Target, a response regulatory domain-containing protein from Pseudomonadota: MRVLIVEDEFLIAKLLEDVVENGGHEAIGPVSTVEQALAYAPRTDIALVDLNLSDGNSGQLLARRLIDRFGIDVIFVTGDPTSVQQGFDGALAVVNKPFRDEEITGALTLALDKRSRSVARRVAP

Starting binder, a nanobody (VHH): QLQLVESGGGLVQAGGSMRLSCAASRNIEDALLGWHRQAPGKQRELVAKILESITLYADSVKGRFTISRDNTKNTVYLQMNSLKVEDTAVYYCAALLSGEEGWYWGQGTQVTVSS

Here is the predicted structure of the unmutated complex.
């Protein structure tokens, strides 16, 4: 899958790239703003989104647009999950920082399984 | 400038354990640190990485190898348990500093696992 990384902490973004690619996926970005992320949306299958981006607390706004306008699955990867702990409609998962690589790759596996079921329904009569 | 010097390599029997060390010439607290290895005739591959308490392992070493760090000594470690002949390689320490685009690499230390 093509996995967009939306994270403004440079070294965390670099580590997430490694985790995504070690899991057999293609890392896109990383980017740190809503505008940059939306530019990649047409080429994105799934997004890893930090709630606290450099342009403010815009991760929820970005996730809403990615899910609703592009049908992109969203996984939040954040040190402050409080704004989405009660749920975020259409988001696949929330991964807290600090994280283990298995938490990221596990969430990506769930997203891949969901997409496979979605594609099968579209093909079946 | 950052210099990385690996130590702790050598010869070990299969099933044995070994601990590699990598001393950094300056503070590495805010660095992304890692170990890679290169077996004869193969490409260099990821073994493990660490950023603060976040770790990443190659599937081939999960459950057998542990990366750790001691910031007071500017040192990163690789504890290798249940060693296999396939783990035979030159092991390289690597660091990526905040705000820099390039990785720093050590000169490597040989690990040889005999059957």

The site lay across target helix residues F10, L11, I12, K14, L15, D18, V19, N22, D101 and E102, and the loop formed by K97, P98, F99 and R100. Residues are numbered sequentially along each chain, without an antibody numbering scheme. All structures and binding outcomes here came from computational prediction, and none was measured.

Trial 1 made the replacement D30→W in CDR1 of the starting nanobody. That design had no reliable placement on the target, so the partners of D30 were unknown. Predicted binding was weaker. The variant could not be placed reliably either, leaving no contacts to explain the result, and D30 was kept.

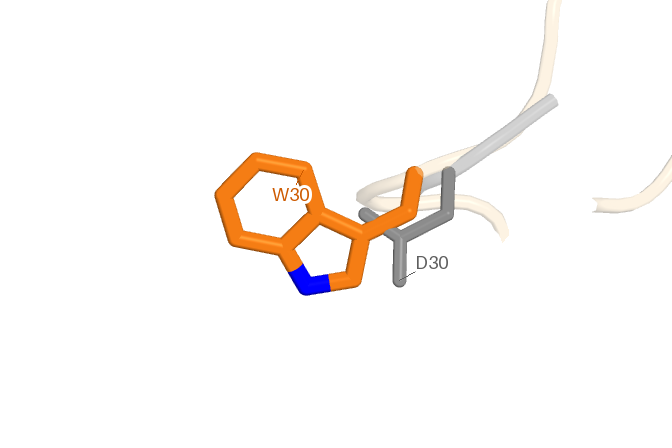
D30→W, with the old side chain gray and the new one orange; target residues, blue in close-ups, are too distant to be drawn here. Throughout, dashed lines are the polar contacts of just the one model drawn; a bond that most other predictions lack is treated as absent in the text.

Trial 2 made L56→H in CDR2 of the starting design, where the leucine's contacts were likewise unknown. The replacement was predicted to impair binding. The pose remained uncertain and offered no structural reason, and the starting sequence remained the best design so far.

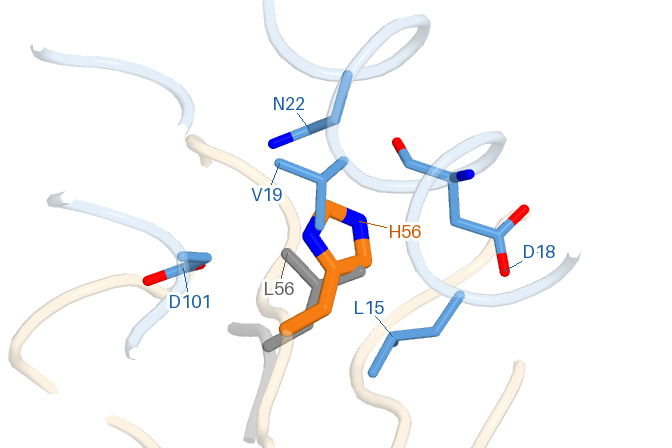
L56→H with target L15, D18, V19, N22 and D101.

Trial 3 made G99→M in CDR3, at a glycine with no assignable partners. Predicted affinity rose. The complex now had a credible pose, with binder M99 resting against target F10. Methionine's flexible, nonpolar side chain suits an aromatic ring and probably supplied an anchor that glycine could not. M99 was carried forward.

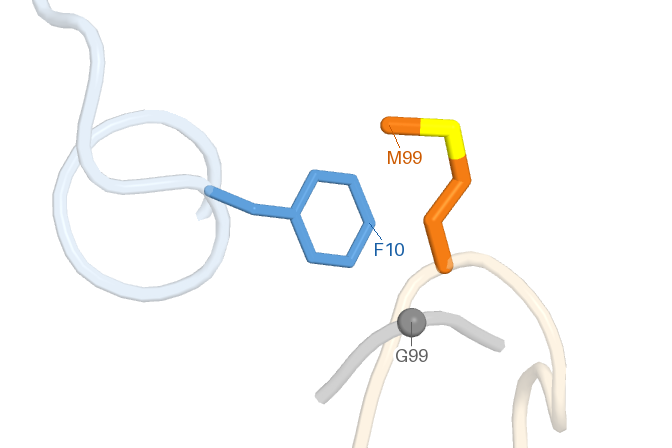
G99→M with target F10.

Trial 4 made L96→D in CDR3, where the leucine lay against target F10, L11 and K14. Predicted binding was much weaker than for the best design so far. The nanobody no longer had a dependable pose. Although aspartate might in principle pair with target K14, the likely cost was losing nonpolar cover for F10 and L11 and putting a charge beside them. L96 stayed.

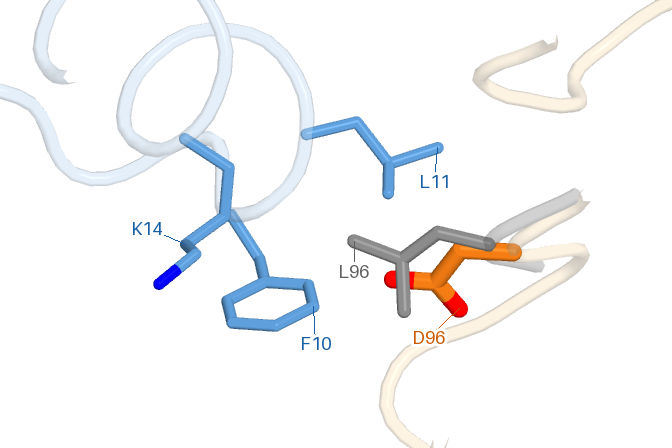
L96→D laid onto the earlier design's pose, with target F10, L11 and K14.

Trial 5 made I54→M in CDR2, where isoleucine touched target L15, P98 and F99. This was predicted to improve binding greatly. M54 kept target P98 and F99 and reached I12 in place of L15. Binder T55 gained a backbone-to-backbone hydrogen bond with target D101, and the backbone of binder Y57 also bonded to D101, while binder L51 left target L15. The longer, unbranched side chain probably fitted between helix and loop in a way that let the CDR2 backbone settle against the target. M54 joined M99 in the best design so far.

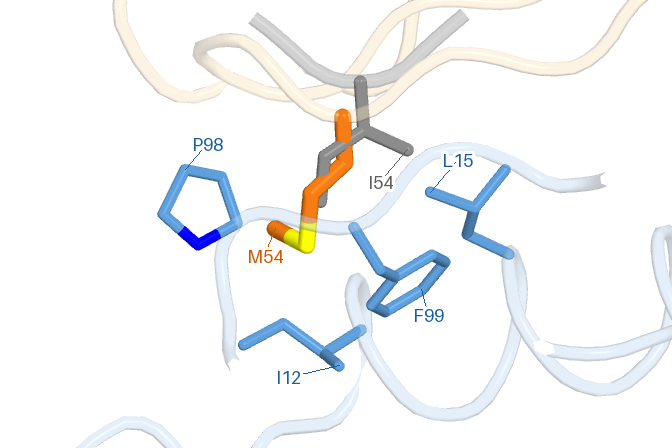
I54→M with target I12, L15, P98 and F99.

Trial 6 made M54→L, changing the residue that met target I12, P98 and F99. Predicted affinity fell sharply. Leucine touched target L15, P98 and F99, just as isoleucine had, and the backbone bonds from binder T55 and Y57 to target D101 disappeared. Since both branched residues gave this pattern, methionine's reach and shape seemed to matter beyond its hydrophobicity. M54 was retained.

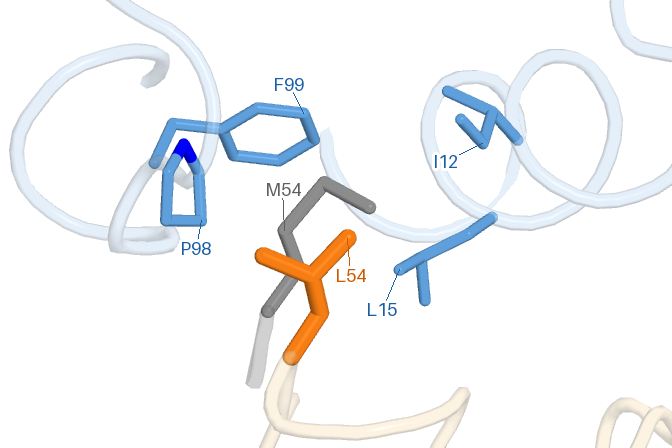
M54→L with target I12, L15, P98 and F99.

Trial 7 combined L32→M in CDR1 with L51→F in CDR2. L32 had contacted target K14 and L15, and L51 had contacted target L11 and I12. Together they were predicted to impair binding severely. M32 kept its partners and added target L11, F51 still met L11 and I12, and binder L96 lost contact with target K14. Crowding around target L11 was a possible cause, but neither replacement could be blamed separately. Both leucines stayed.

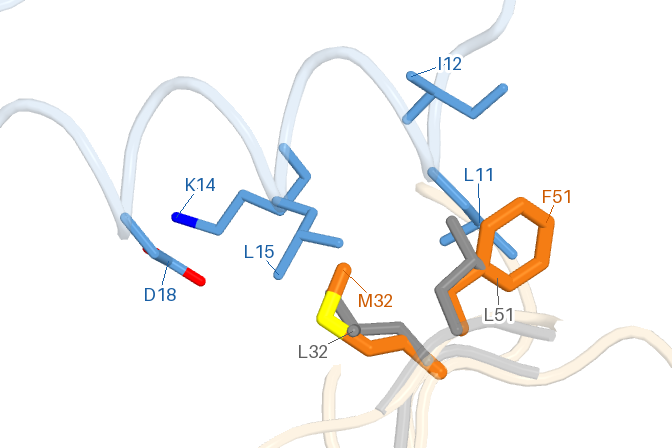
L32→M and L51→F with target L11, I12, K14, L15 and D18.

Trial 8 paired K49→T with L56→H in CDR2. K49 had lain against target D18 and formed a salt bridge with it, while L56 had nestled among target L15, D18, V19, N22 and D101. Predicted binding was far weaker. T49 only grazed target L15 and D18, and H56 gave up L15 while hydrogen bonding to D101. Binder L46 gained contact with target D18, and binder M54 with target L15. The missing salt bridge, the loss of leucine's nonpolar fit, or both could have been responsible. Neither replacement was kept.

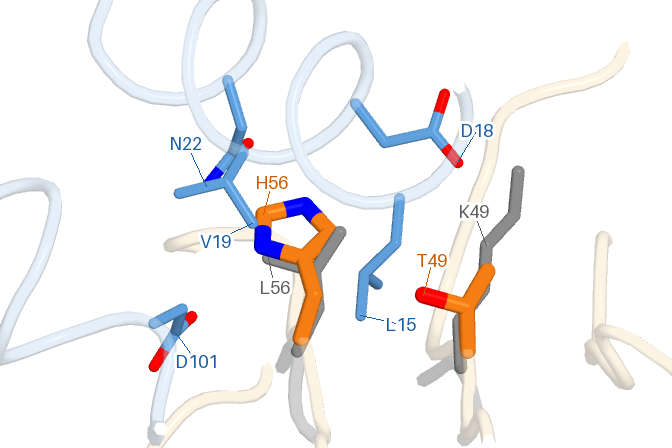
K49→T and L56→H with target L15, D18, V19, N22 and D101.

Trial 9 made S98→L in CDR3, where serine only brushed target F10. Predicted affinity fell. L98 pressed against target F10 and L11, but its binder neighbor M99 lost F10. The added hydrophobic side chain appeared to displace a useful contact, and S98 was kept.

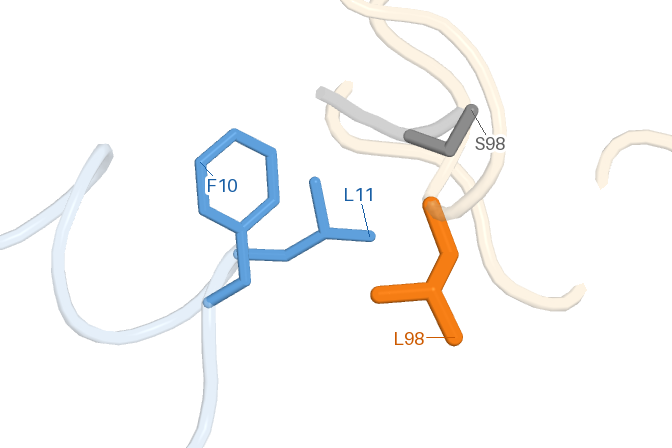
S98→L with target F10 and L11.

Trial 10 made S98→D at the same serine on the edge of target F10. Predicted binding was essentially unchanged. Aspartate also just skimmed F10, suggesting that a small polar residue here remained exposed enough to carry a charge at little cost. The best design so far kept S98.

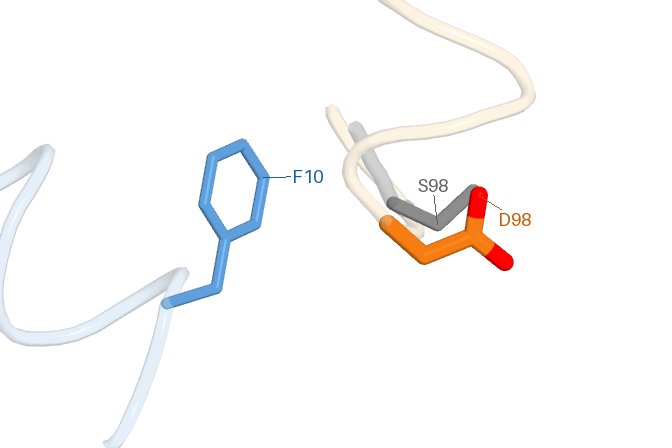
S98→D with target F10.

Trial 11 made S98→I, again starting from serine's faint contact with target F10. The replacement was predicted to impair binding greatly. I98 leaned on target L11, and binder M99 again came away from target F10. As with leucine, nonpolar bulk probably disturbed the seating of CDR3, although the contacts did not clearly explain why isoleucine cost more. It was not carried forward.

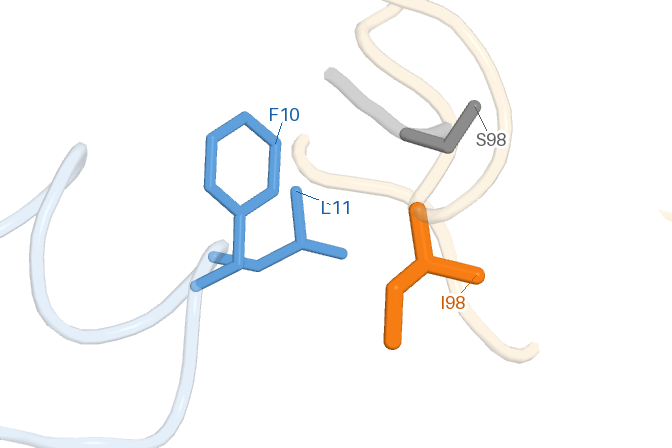
S98→I with target F10 and L11.

Trial 12 combined L56→Q and S98→G. The leucine had touched target L15, D18, V19, N22 and D101, and the serine had scarcely reached target F10. Predicted affinity fell steeply. No trustworthy pose remained from which to read contacts. Glutamine may have weakened nonpolar packing and glycine may have loosened CDR3, but their effects could not be separated. Both were set aside.

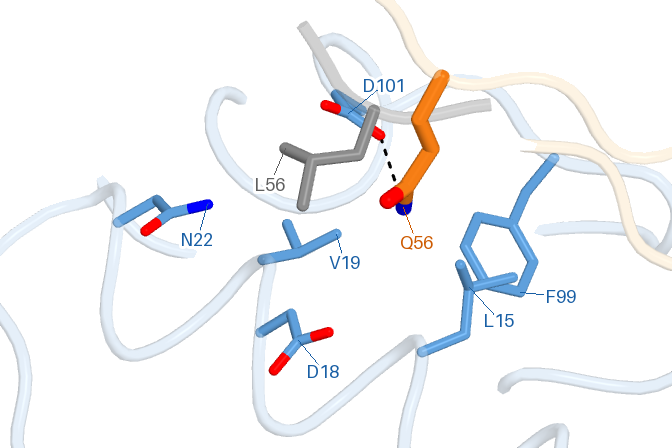
L56→Q with target L15, D18, V19, N22, F99 and D101.

Trial 13 made M54→G, at the methionine lying against target I12, P98 and F99. Predicted binding was much weaker. Glycine held no consistent contact, the nanobody shifted on the target, and the backbone of binder Y57 lost its hydrogen bonds to target N22 and D101. This supported the inference that the methionine side chain positioned the neighboring stretch of CDR2. M54 stayed.

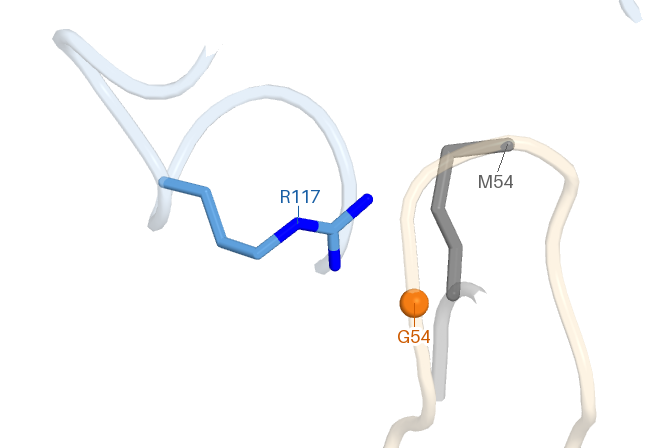
M54→G, with the earlier binder laid onto the variant's pose and target R117 drawn.

Trial 14 made L56→H alone, this time in the design carrying M54 and M99, where leucine contacted target L15, D18, V19, N22 and D101. There was a large fall in predicted affinity. H56 lost target L15, kept the other partners and hydrogen bonded to D101. Binder D59 gained a hydrogen bond to target N22, while binder L32 lost target K14. The new polar bonds apparently did not repay the loss of leucine's fit against the helix, and L56 was kept. Because histidine alone was so costly, trial 8 could not establish the importance of binder K49.

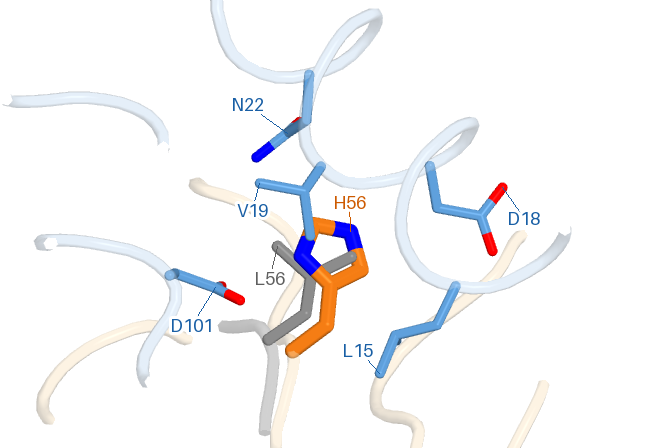
L56→H with target L15, D18, V19, N22 and D101.

Trial 15 made L32→D in CDR1, where leucine rested on target K14 and L15. It was predicted to impair binding severely. The variant could not be positioned with any certainty. A short, charged side chain would cover target L15 poorly and might be repelled by nearby D18, which plausibly outweighed any attraction to K14. L32 remained.

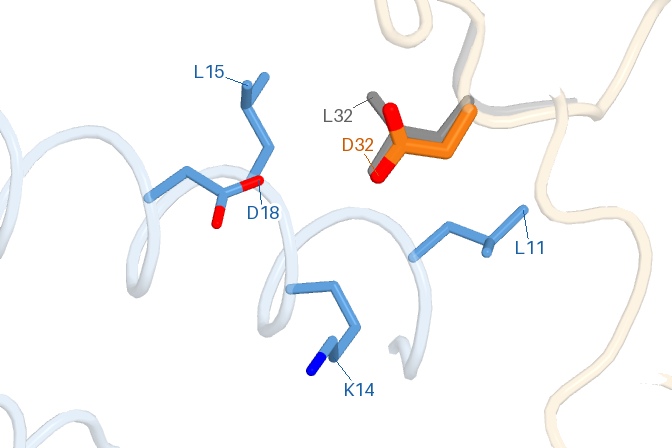
L32→D laid onto the earlier design's pose, with target L11, K14, L15 and D18.

Trial 16 made S98→T, at the serine that lightly touched target F10. Predicted affinity held about level. Threonine made the same marginal contact. Since it branches near the backbone as isoleucine does, the earlier penalty seemed to reflect size and hydrophobicity more than branching alone. The best design so far retained serine.

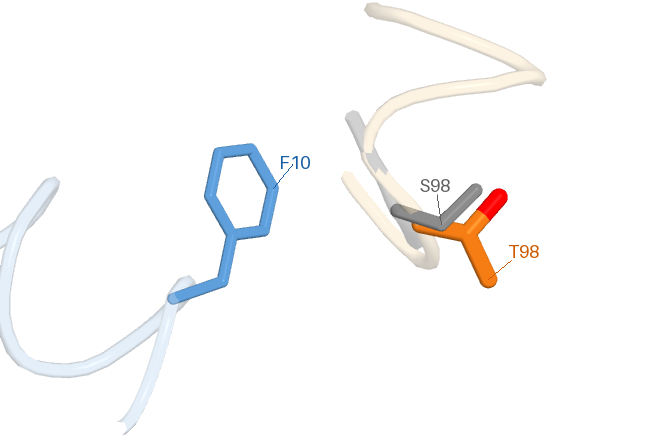
S98→T with target F10.

Trial 17 made L56→Y, at the leucine surrounded by target L15, D18, V19, N22 and D101. Predicted binding came out far weaker. Tyrosine kept target V19, N22 and D101 and hydrogen bonded to N22, but lost L15 and D18. The backbone of binder Y57 lost its own bond to target N22, and binder L46 picked up target D18. Like histidine, this ring probably fitted poorly in a space suited to a compact aliphatic side chain. L56 stayed.

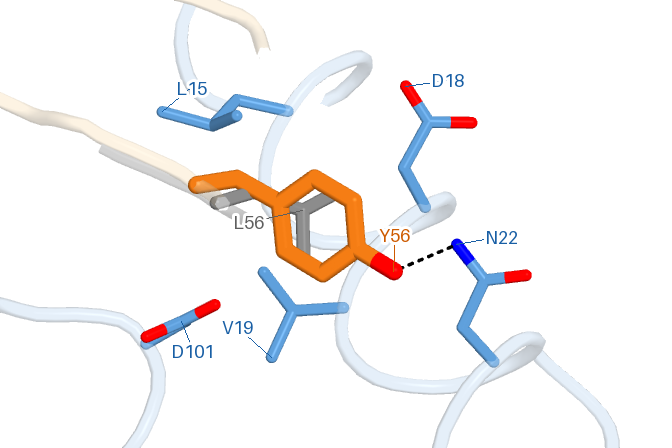
L56→Y with target L15, D18, V19, N22 and D101.

Trial 18 combined S53→D in CDR2 with W103→D in CDR3. S53 had only glanced against target P98 and F99, and W103 had no persistent target contact. The pair was predicted to improve binding. D53 sat against target P98, D103 still had no steady partner, and binder T55 gained a backbone-to-backbone hydrogen bond with target F99. Closer pairing of CDR2 with the target loop was a plausible reason, though an indirect effect from position 103 was also possible, and neither replacement was tested alone. Both were carried forward.

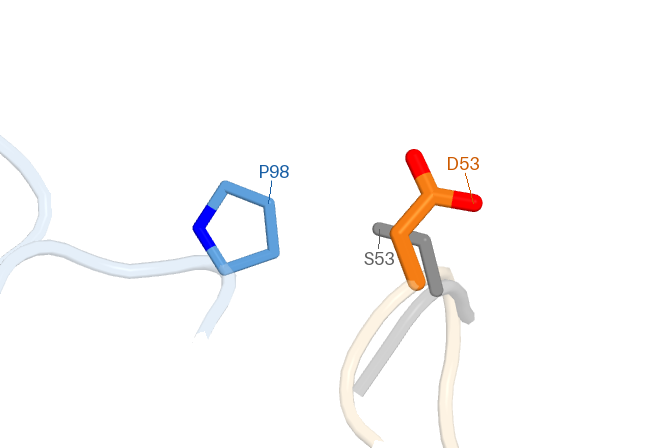
S53→D with target P98.

Trial 19 made L32→Y, where leucine still touched target K14 and L15. Predicted binding stayed about the same. Tyrosine preserved those contacts and added target D18, with a hydrogen bond, while binder L51 and M54 both gained target L15. However, binder K49 lost its packing against target D18, and binder T55 lost its backbone bond with target F99. The gains and losses may have cancelled, and L32 was kept.

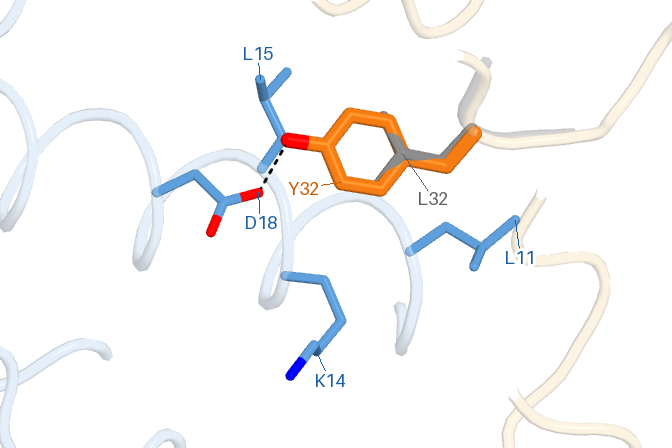
L32→Y with target L11, K14, L15 and D18.

The best design overall came from trial 18 and carried S53→D, I54→M, G99→M and W103→D. Its predicted binding was far stronger than that of the starting nanobody, and its interface was modelled with confidence.

Final sequence: QLQLVESGGGLVQAGGSMRLSCAASRNIEDALLGWHRQAPGKQRELVAKILEDMTLYADSVKGRFTISRDNTKNTVYLQMNSLKVEDTAVYYCAALLSMEEGDYWGQGTQVTVSS

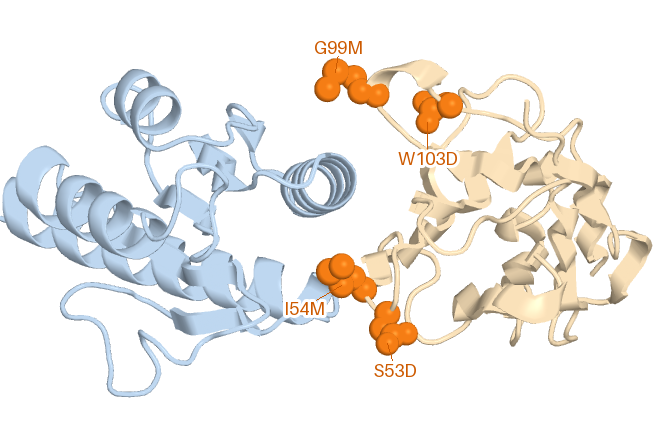
The whole final complex, with the target pale blue, the binder pale orange and the side chains that differ from the start as orange spheres.

Taken together, the predictions favored a binder that covered the target helix with closely fitting nonpolar side chains and laid its CDR2 backbone along the adjacent loop. Position 54 did best with methionine, which reached target I12, P98 and F99, while isoleucine, leucine and glycine were all much poorer. Position 56 favored leucine against target L15 and V19 over histidine or tyrosine, despite their added hydrogen bonds. Around these residues, the backbone of binder T55 bonded to target F99 and D101, and that of binder Y57 to target N22 and D101. Binder L96 and M99 covered target F10, binder L51 met target L11 and I12, and position 32 accepted either leucine or tyrosine over target K14 and L15.

Charge had more limited roles in the modelled interface. Salt bridges joined binder K49 to target D18 and binder K62 to target D101, although neither was tested in isolation, and aspartates at binder positions 53 and 103 were favored as a pair. Position 98 was best left small and polar, as serine, threonine or aspartate. The predictions argued against aspartate at binder positions 32 and 96, the combination of M32 and F51, polar rings at 56, and bulky nonpolar residues at 98 that drew M99 away from target F10.